The target was a MoaD/ThiS family protein from Halobacteriales, possibly a single domain of it.

Target sequence: MRTEFVLRGTLADAVDAGAEAVSLERDVAGETVGAAVETLTDAYPALEPLVLDSKGRLRAHLALRRDGEDVRDGAWLATPLAAGERLELEPGTKGGC

Starting antibody Fv, numbered sequentially along each chain: VH: QVQLQQPGAELVKPGASVKLSCKASGYTSDNVTYHWVKQRPGRGLEWIGRIEVYSGRAKYNEKFKSKATLTVDKPSSTAYMQLSSLTSEDSAVYYCARQDLYPGNEDIYWGQGTTVTVSS VL: QAVVTQESALTTSPGETVTLTCRSSTGAIGDDNEANWVQEKPDHLFTGLIGGNTNRLPGVPARFSGSLIGNKAALTITGAQTEDEAIYFCALFSKGTIVFGGGTKLTVL

The predicted pose of the binder on its target:
Amino acid sequence: MRTEFVLRGTLADAVDAGAEAVSLERDVAGETVGAAVETLTDAYPALEPLVLDSKGRLRAHLALRRDGEDVRDGAWLATPLAAGERLELEPGTKGGC
Amino acid sequence: QVQLQQPGAELVKPGASVKLSCKASGYTSDNVTYHWVKQRPGRGLEWIGRIEVYSGRAKYNEKFKSKATLTVDKPSSTAYMQLSSLTSEDSAVYYCARQDLYPGNEDIYWGQGTTVTVSS
Amino acid sequence: QAVVTQESALTTSPGETVTLTCRSSTGAIGDDNEANWVQEKPDHLFTGLIGGNTNRLPGVPARFSGSLIGNKAALTITGAQTEDEAIYFCALFSKGTIVFGGGTKLTVL
Repeated sequence: MRTEFVLRGTLADAVDAGAEAVSLERDVAGETVGAAVETLTDAYPALEPLVLDSKGRLRAHLALRRDGEDVRDGAWLATPLAAGERLELEPGTKGGC
Repeated sequence: QVQLQQPGAELVKPGASVKLSCKASGYTSDNVTYHWVKQRPGRGLEWIGRIEVYSGRAKYNEKFKSKATLTVDKPSSTAYMQLSSLTSEDSAVYYCARQDLYPGNEDIYWGQGTTVTVSS
Repeated sequence: QAVVTQESALTTSPGETVTLTCRSSTGAIGDDNEANWVQEKPDHLFTGLIGGNTNRLPGVPARFSGSLIGNKAALTITGAQTEDEAIYFCALFSKGTIVFGGGTKLTVL
């Protein structure tokens, strides 16, 4: 399914040096946020340590939103993903806002 | 609180295939990975591969890519490993291990292992 | 491919402190390649002890601790007991995969 990725901050810089935001489209072979993240990190290996830990867990302070909804409030990597949805990835801050 | 049940033993003939099961009981989630591990007498542990429940995607150790096939059945909370074209080198104890994928969770649970014996 | 190296055997006595080490051929063990420690007792009984380099798993006695020392991961048993006689494996996680060390046979006499 076609998925739009919006990368911000240090994640954007890892894809396009000096950028503060990057927008990408990729075809994701799967129906979950986890499958989308794997597609993204396969295409851009420098993102993997910024997004996933050594065990393949989503980093706790990463903000990841599916159409504006934070996946940390739901099913994490198992969160469903539909065609045309938008994933936003942003380095989180301790304590939030 | 999670327990993994594996059959104790499988006796199989050379050239055949076997499908090993690993059934989880207790609290379950789709945010988990099942690892499969081979242990031969007098040898250490070899990682065969892993499968993520939420995606059904597997990664394999290069040495086992043509030997092992990993699948998962979400409704039964059961992971499977099929070993094909069995030879005496495949005689071993095979463990499954269930790894939690929630952030900060270091829980990992081991099955008791299935002893596979390949005999003519 | 990483090679994970552990001492083949160590001997200690009840009440003593013993440290087992785990080294990766690819470099320092840290946040991107984390060590887990697993105990094997007779009849293929595997018990997880430490995850994420340092985190003691639920139900594991407080005498077990994990640490990073230089480039290595370490498992320390403070006040070893006779039931701690076992084989201890280092499992090095990286990018969702595992490489096991050869295991350390700990004898408690």

Every structure and effect described here was computed by a predictive model, not measured.

The first step put glutamate in place of heavy-chain Pro103 and serine in place of heavy-chain Asp107, both in CDR-H3. The proline had rested against target Ala60 and Trp76, while the aspartate had no lasting contact. Predicted affinity increased, and this design became the template. Glu103 kept the packing and added a salt bridge to target Arg72, the likeliest source of the gain, although contacts also shifted in the other heavy-chain loops.

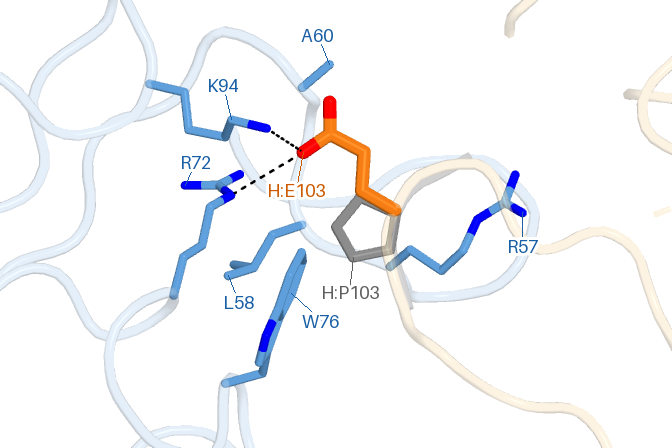
Glutamate (orange) in place of heavy-chain Pro103 (gray), with target residues in blue, including Ala60, Arg72 and Trp76. Throughout, dashed lines are the polar contacts of just the one model drawn; the text counts only contacts that most of the models share.

The second step put tryptophan in place of heavy-chain Leu101, threonine in place of Glu103 and proline in place of Gly104. Leu101 had packed against target Arg57, Glu103 had paired with Arg72, and Gly104 had grazed Arg57. Predicted affinity decreased sharply, and the model found no reliable binding arrangement. Threonine could not supply the salt bridge, and proline may have distorted the loop, but the effects could not be separated.

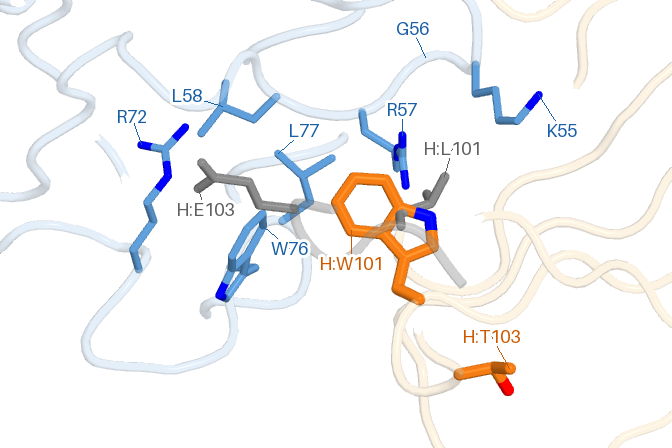
Tryptophan and threonine in place of heavy-chain Leu101 and Glu103, near target Arg57, Arg72 and Trp76.

Next came glutamine in place of heavy-chain Tyr54 and proline in place of light-chain Gly96. The tyrosine, in CDR-H2, had covered target Gly34, Leu77 and Ala78 and hydrogen-bonded through its backbone to Thr32. The glycine, in CDR-L3, had shared a backbone hydrogen bond with target Ser54. A large decrease in predicted affinity followed, with the complex left uncertain. Losing the broad ring or constraining the glycine's backbone could each have been responsible.

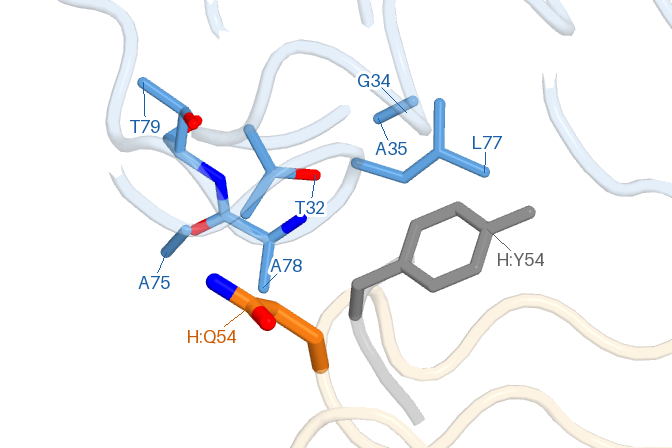
Glutamine in place of heavy-chain Tyr54, laid onto the template's pose beside target Thr32, Gly34, Leu77 and Ala78.

The fourth step used alanine in place of heavy-chain Asn31, a CDR-H1 residue hydrogen-bonded to the backbone of target Leu77, and leucine in place of heavy-chain Tyr102, which lay against target Trp76. Predicted affinity decreased steeply. Leu102 still met Trp76, but Ala31 only brushed Ala78. A methyl side chain cannot hydrogen-bond, and leucine may also have been a poorer partner for the indole ring.

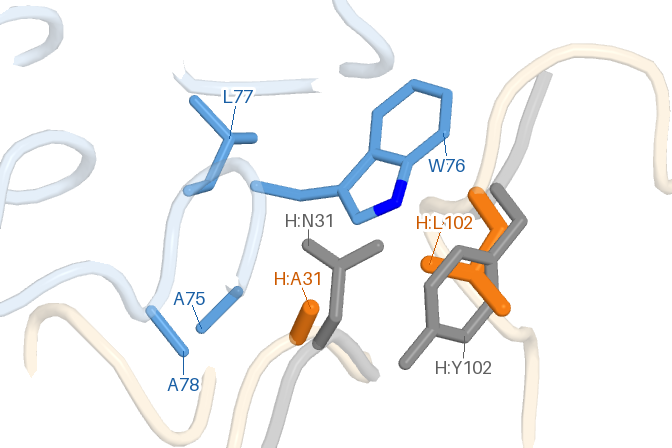
Alanine and leucine in place of heavy-chain Asn31 and Tyr102, near target Trp76, Leu77 and Ala78.

The fifth step put glutamate in place of heavy-chain Asn31, the partner of target Leu77, and histidine in place of heavy-chain Arg57. The arginine had packed on target Ala35 and Glu38 and hydrogen-bonded to Thr39 and the backbones of Ala29 and Ala35. The result was a large decrease in predicted affinity, without a dependable structure. Histidine probably lacked the reach to maintain that network, and charged glutamate could not donate hydrogen bonds as asparagine can.

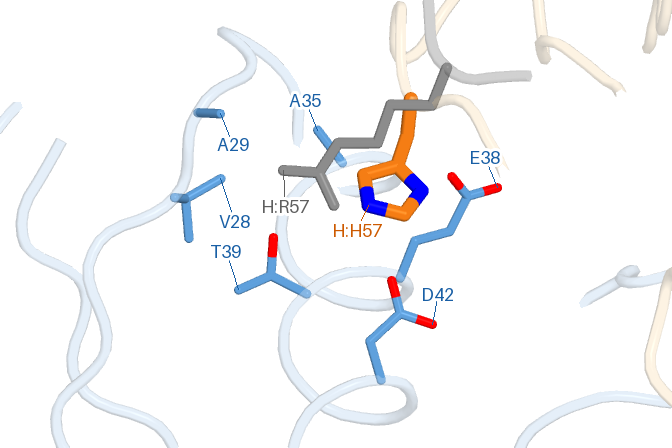
Histidine in place of heavy-chain Arg57, near target Ala29, Ala35, Glu38 and Thr39.

Tryptophan in place of heavy-chain Leu101 was then paired with glutamate in place of heavy-chain Asn105. Both old residues had touched target Arg57, the leucine by packing and the asparagine through its own backbone. Predicted affinity decreased greatly. Trp101 still packed on Arg57, but Glu105 made no stable contact, and heavy-chain Gln99, Tyr102 and Glu103 lost their packing on target Lys55, Trp76 and Ala60, respectively. The larger side chains seemed to have unsettled CDR-H3.

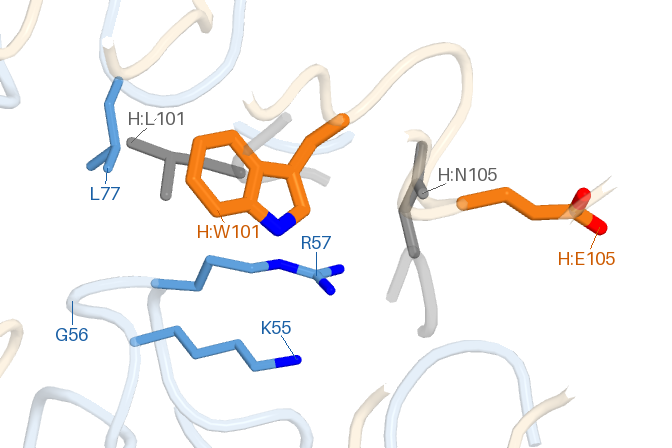
Tryptophan and glutamate in place of heavy-chain Leu101 and Asn105, near target Lys55, Arg57 and Leu77.

The seventh step placed serine in place of heavy-chain Thr33, which had no persistent contact, and aspartate in place of heavy-chain Asn105, whose backbone bonded to target Arg57. Predicted affinity increased, and both substitutions entered the template. Asp105 kept the backbone bond and Ser33 stayed clear of the target, so the contacts did not explain the gain. Aspartate may have added a favorable charge near a basic loop while preserving asparagine's shape.

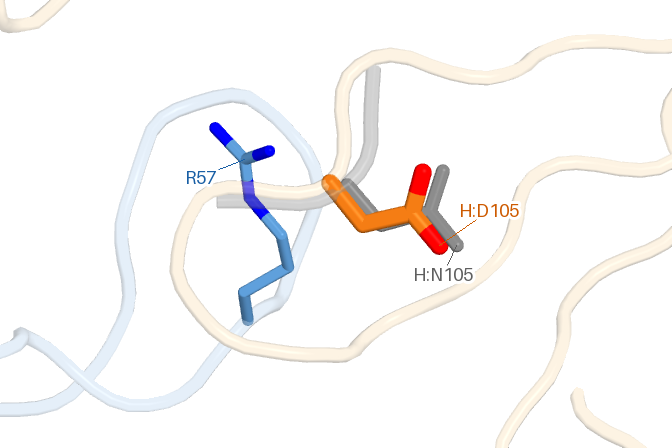
Aspartate in place of heavy-chain Asn105, beside target Arg57.

The eighth step put lysine in place of heavy-chain Ser55 and glutamate in place of both heavy-chain Gln99 and Leu101. These had packed on target Ala35, Lys55 and Arg57, respectively. Predicted affinity decreased heavily, and the model could not place the antibody with confidence. Although the target loop was basic, the new carboxylates may have been too buried, or too close to the acids already in CDR-H3. The lysine could also have contributed.

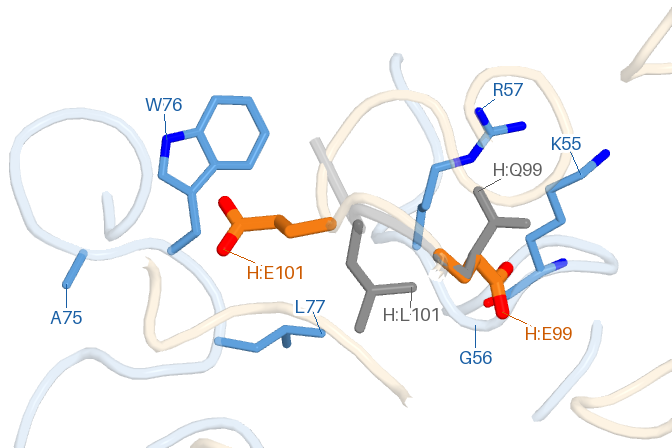
Glutamates in place of heavy-chain Gln99 and Leu101, laid onto the template's pose near target Lys55, Arg57 and Trp76.

Glutamine in place of heavy-chain Asp100 came next, with tyrosine in place of light-chain Asn36. The aspartate had only skimmed target Arg57, whereas the asparagine had hydrogen-bonded to target Lys55. Predicted affinity was essentially unchanged, and the template was kept. Gln100 remained marginal and Tyr36 made no regular contact. The lost bond was apparently dispensable, perhaps because Lys55 had other partners.

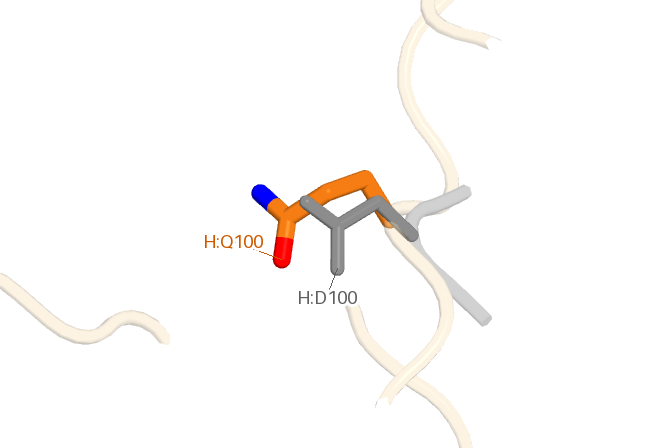
Glutamine in place of heavy-chain Asp100, with no target residue near enough to be drawn.

The tenth step used isoleucine in place of heavy-chain Tyr54, which covered target Gly34, Leu77 and Ala78, and tyrosine in place of light-chain Thr97, which hardly reached target Ser54. There was a large decrease in predicted affinity, and no trustworthy pose emerged. Designs with either a polar or a branched aliphatic replacement for Tyr54 had now fared poorly, suggesting a need for the flat ring, though each carried another substitution.

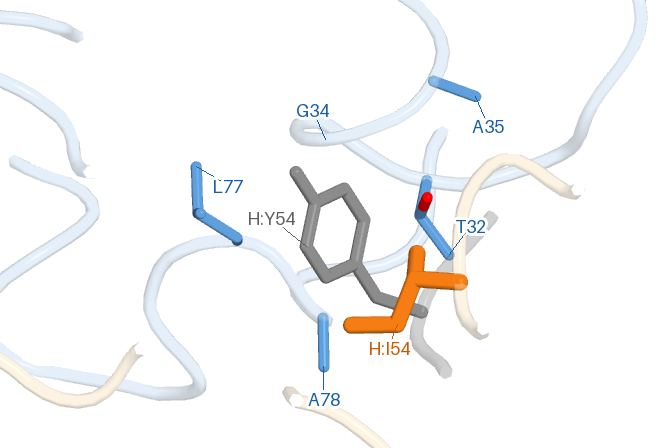
Isoleucine in place of heavy-chain Tyr54, near target Gly34, Leu77 and Ala78.

The eleventh step put lysine in place of heavy-chain Asn31, bonded to the target Leu77 backbone, and isoleucine in place of heavy-chain Leu101, packed on target Arg57. Predicted affinity decreased sharply. Lys31 lay against Ala75 and Ala78 without that bond, and Ile101 packed on Trp76 and Leu77 instead of Arg57. Light-chain Glu34 also lost its salt bridges to target Lys55 and Arg57. The new packing apparently did not compensate.

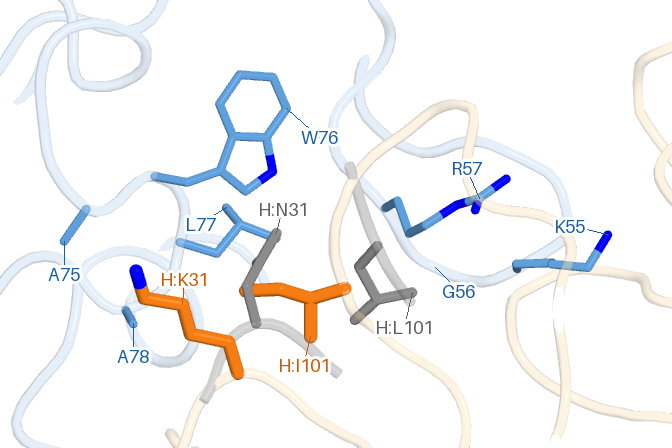
Lysine and isoleucine in place of heavy-chain Asn31 and Leu101, near target Arg57, Ala75, Trp76, Leu77 and Ala78.

Alanine in place of heavy-chain Asn31 was then combined with lysine in place of light-chain Ser94 and proline in place of light-chain Gly96. Asn31 had bonded to target Leu77, Ser94 had grazed target Ser54, and Gly96 had bonded to the Ser54 backbone. The decrease in predicted affinity was large. Ala31 and Lys94 made only glancing contact, and Pro96 made none that lasted. Losing hydrogen bonds to the target backbone at separate sites was the probable cause.

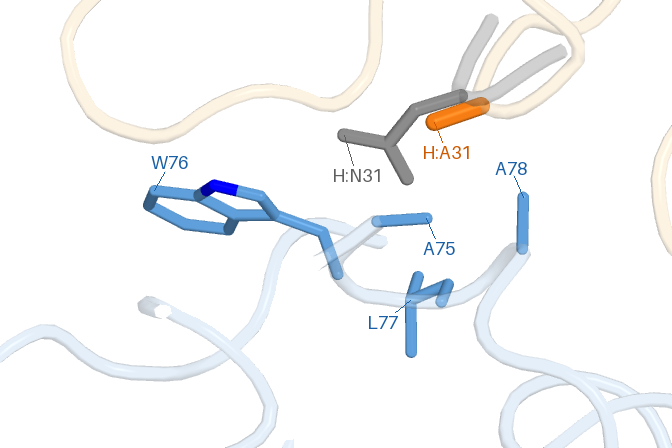
Alanine in place of heavy-chain Asn31, near target Ala75, Leu77 and Ala78.

The thirteenth step put serine in place of light-chain Glu34 and asparagine in place of light-chain Gly52. The glutamate had hydrogen-bonded to target Ser54 and formed salt bridges with Lys55 and Arg57, while the glycine had brushed Lys55. Predicted affinity held about level, so the template stood. Ser34 hydrogen-bonded to Ser54 and Lys55, Asn52 stayed peripheral, and light-chain Asp32 lost its salt bridge to target Arg59. Neutral hydrogen bonding seemed sufficient here.

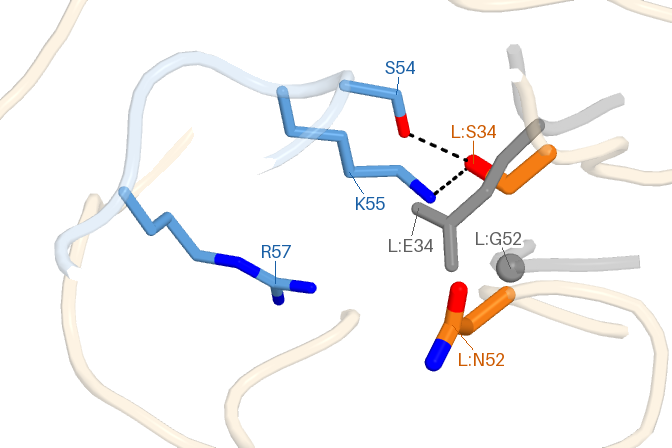
Serine and asparagine in place of light-chain Glu34 and Gly52, near target Ser54, Lys55 and Arg57.

The fourteenth step used tyrosine in place of heavy-chain Asp30, at the fringe of target Ala78, and glutamate in place of heavy-chain Ser55, which packed on target Ala35. Predicted affinity scarcely moved, and neither was retained. Tyr30 remained at the fringe, while Glu55 spread over target Gly30, Thr32 and Ala35 and hydrogen-bonded to Glu31 and Thr32. Those gains may have been offset, since heavy-chain Tyr54 lost its bond to Thr32, and heavy-chain Arg57 its bond to Thr39.

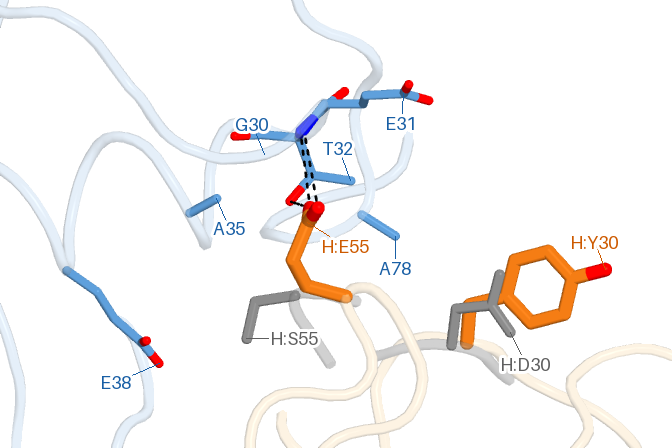
Tyrosine and glutamate in place of heavy-chain Asp30 and Ser55, near target Glu31, Thr32, Ala35 and Ala78.

Tryptophan in place of heavy-chain Ser55 followed, with tyrosine in place of heavy-chain Leu101. The old residues had packed on target Ala35 and Arg57, respectively. Predicted affinity stayed about the same, as did the template. Trp55 covered target Gly30, Ala35 and Glu38, and Tyr101 covered Gly56, Arg57 and Leu77, but heavy-chain Arg57 lost its contacts with Glu38 and Thr39. Both sites could evidently hold a ring, perhaps at their neighbors' expense.

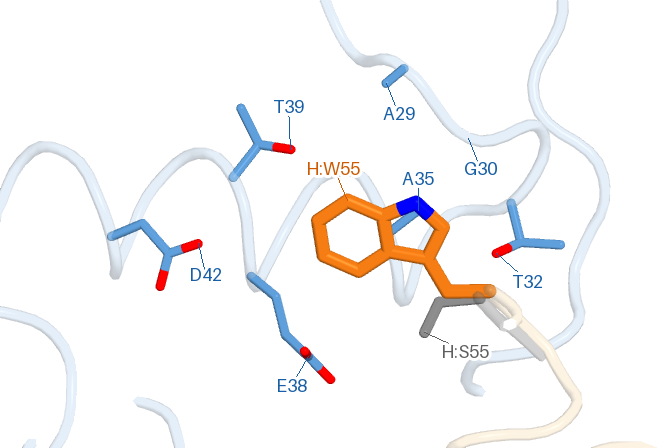
Tryptophan in place of heavy-chain Ser55, near target Gly30, Ala35 and Glu38.

The sixteenth step put arginine in place of heavy-chain Glu52, aspartate in place of heavy-chain Glu103 and histidine in place of light-chain Ser94. Glu52 had sat near the like-charged target Glu38, Glu103 had packed on Ala60 and Trp76 and paired with Arg72, and Ser94 had grazed Ser54. Predicted affinity increased, and all were carried forward. Arg52 formed a salt bridge with Glu38, Asp103 kept its bridge while packing on Arg72 and Trp76, and His94 remained marginal. Turning repulsion into attraction was the most plausible reason, though it was not tested alone.

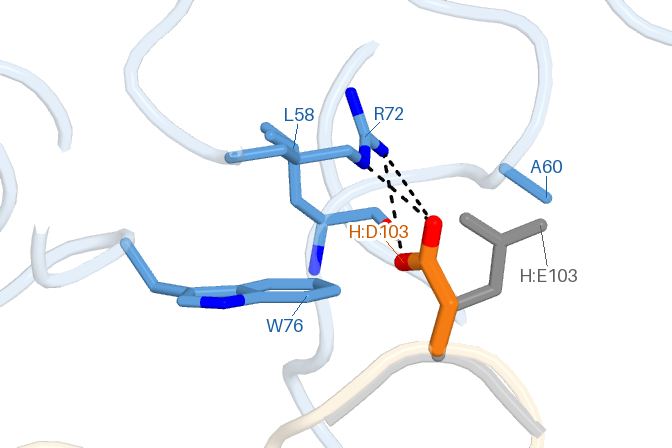
Aspartate in place of heavy-chain Glu103, near target Ala60, Arg72 and Trp76.

That design was the best overall, with a confidently modelled interface and a large increase in predicted affinity over the start. It carried heavy-chain Ser33, Arg52, Asp103, Asp105 and Ser107, and light-chain His94.

Final sequence: VH: QVQLQQPGAELVKPGASVKLSCKASGYTSDNVSYHWVKQRPGRGLEWIGRIRVYSGRAKYNEKFKSKATLTVDKPSSTAYMQLSSLTSEDSAVYYCARQDLYDGDESIYWGQGTTVTVSS VL: QAVVTQESALTTSPGETVTLTCRSSTGAIGDDNEANWVQEKPDHLFTGLIGGNTNRLPGVPARFSGSLIGNKAALTITGAQTEDEAIYFCALFHKGTIVFGGGTKLTVL

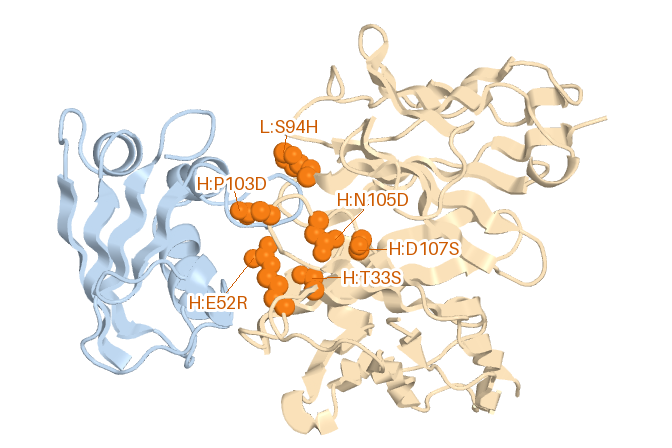
The final complex, with the target in pale blue, the binder in pale orange and side chains that differ from the start as orange spheres.

The predictions favored matching the target's local charge: arginines at heavy-chain 52 and 57 facing Glu38, and an acid at heavy-chain 103 facing Arg72. Target Lys55 and Arg57 were met by heavy-chain Gln99, Leu101, Asp105 and Glu106. Leucine or tyrosine served at 101, whereas designs with tryptophan, isoleucine or glutamate there fared poorly, as did the one with glutamate at 105.

They also favored keeping heavy-chain Tyr54 over target Gly34, Leu77 and Ala78, heavy-chain Tyr102 against Trp76, heavy-chain Asn31 bonded to the Leu77 backbone, and light-chain Gly96 bonded to the Ser54 backbone. Every design that replaced one of these lost much predicted affinity, although no substitution was made alone. Heavy-chain 30, 55 and 100 and light-chain 34, 36 and 52 were more forgiving, but extra contacts there brought no predicted gain by themselves. The changes to avoid appeared to be prolines at heavy-chain 104 or light-chain 96, further acids at heavy-chain 99 and 101, and trading hydrogen bonds to the target backbone for packing alone.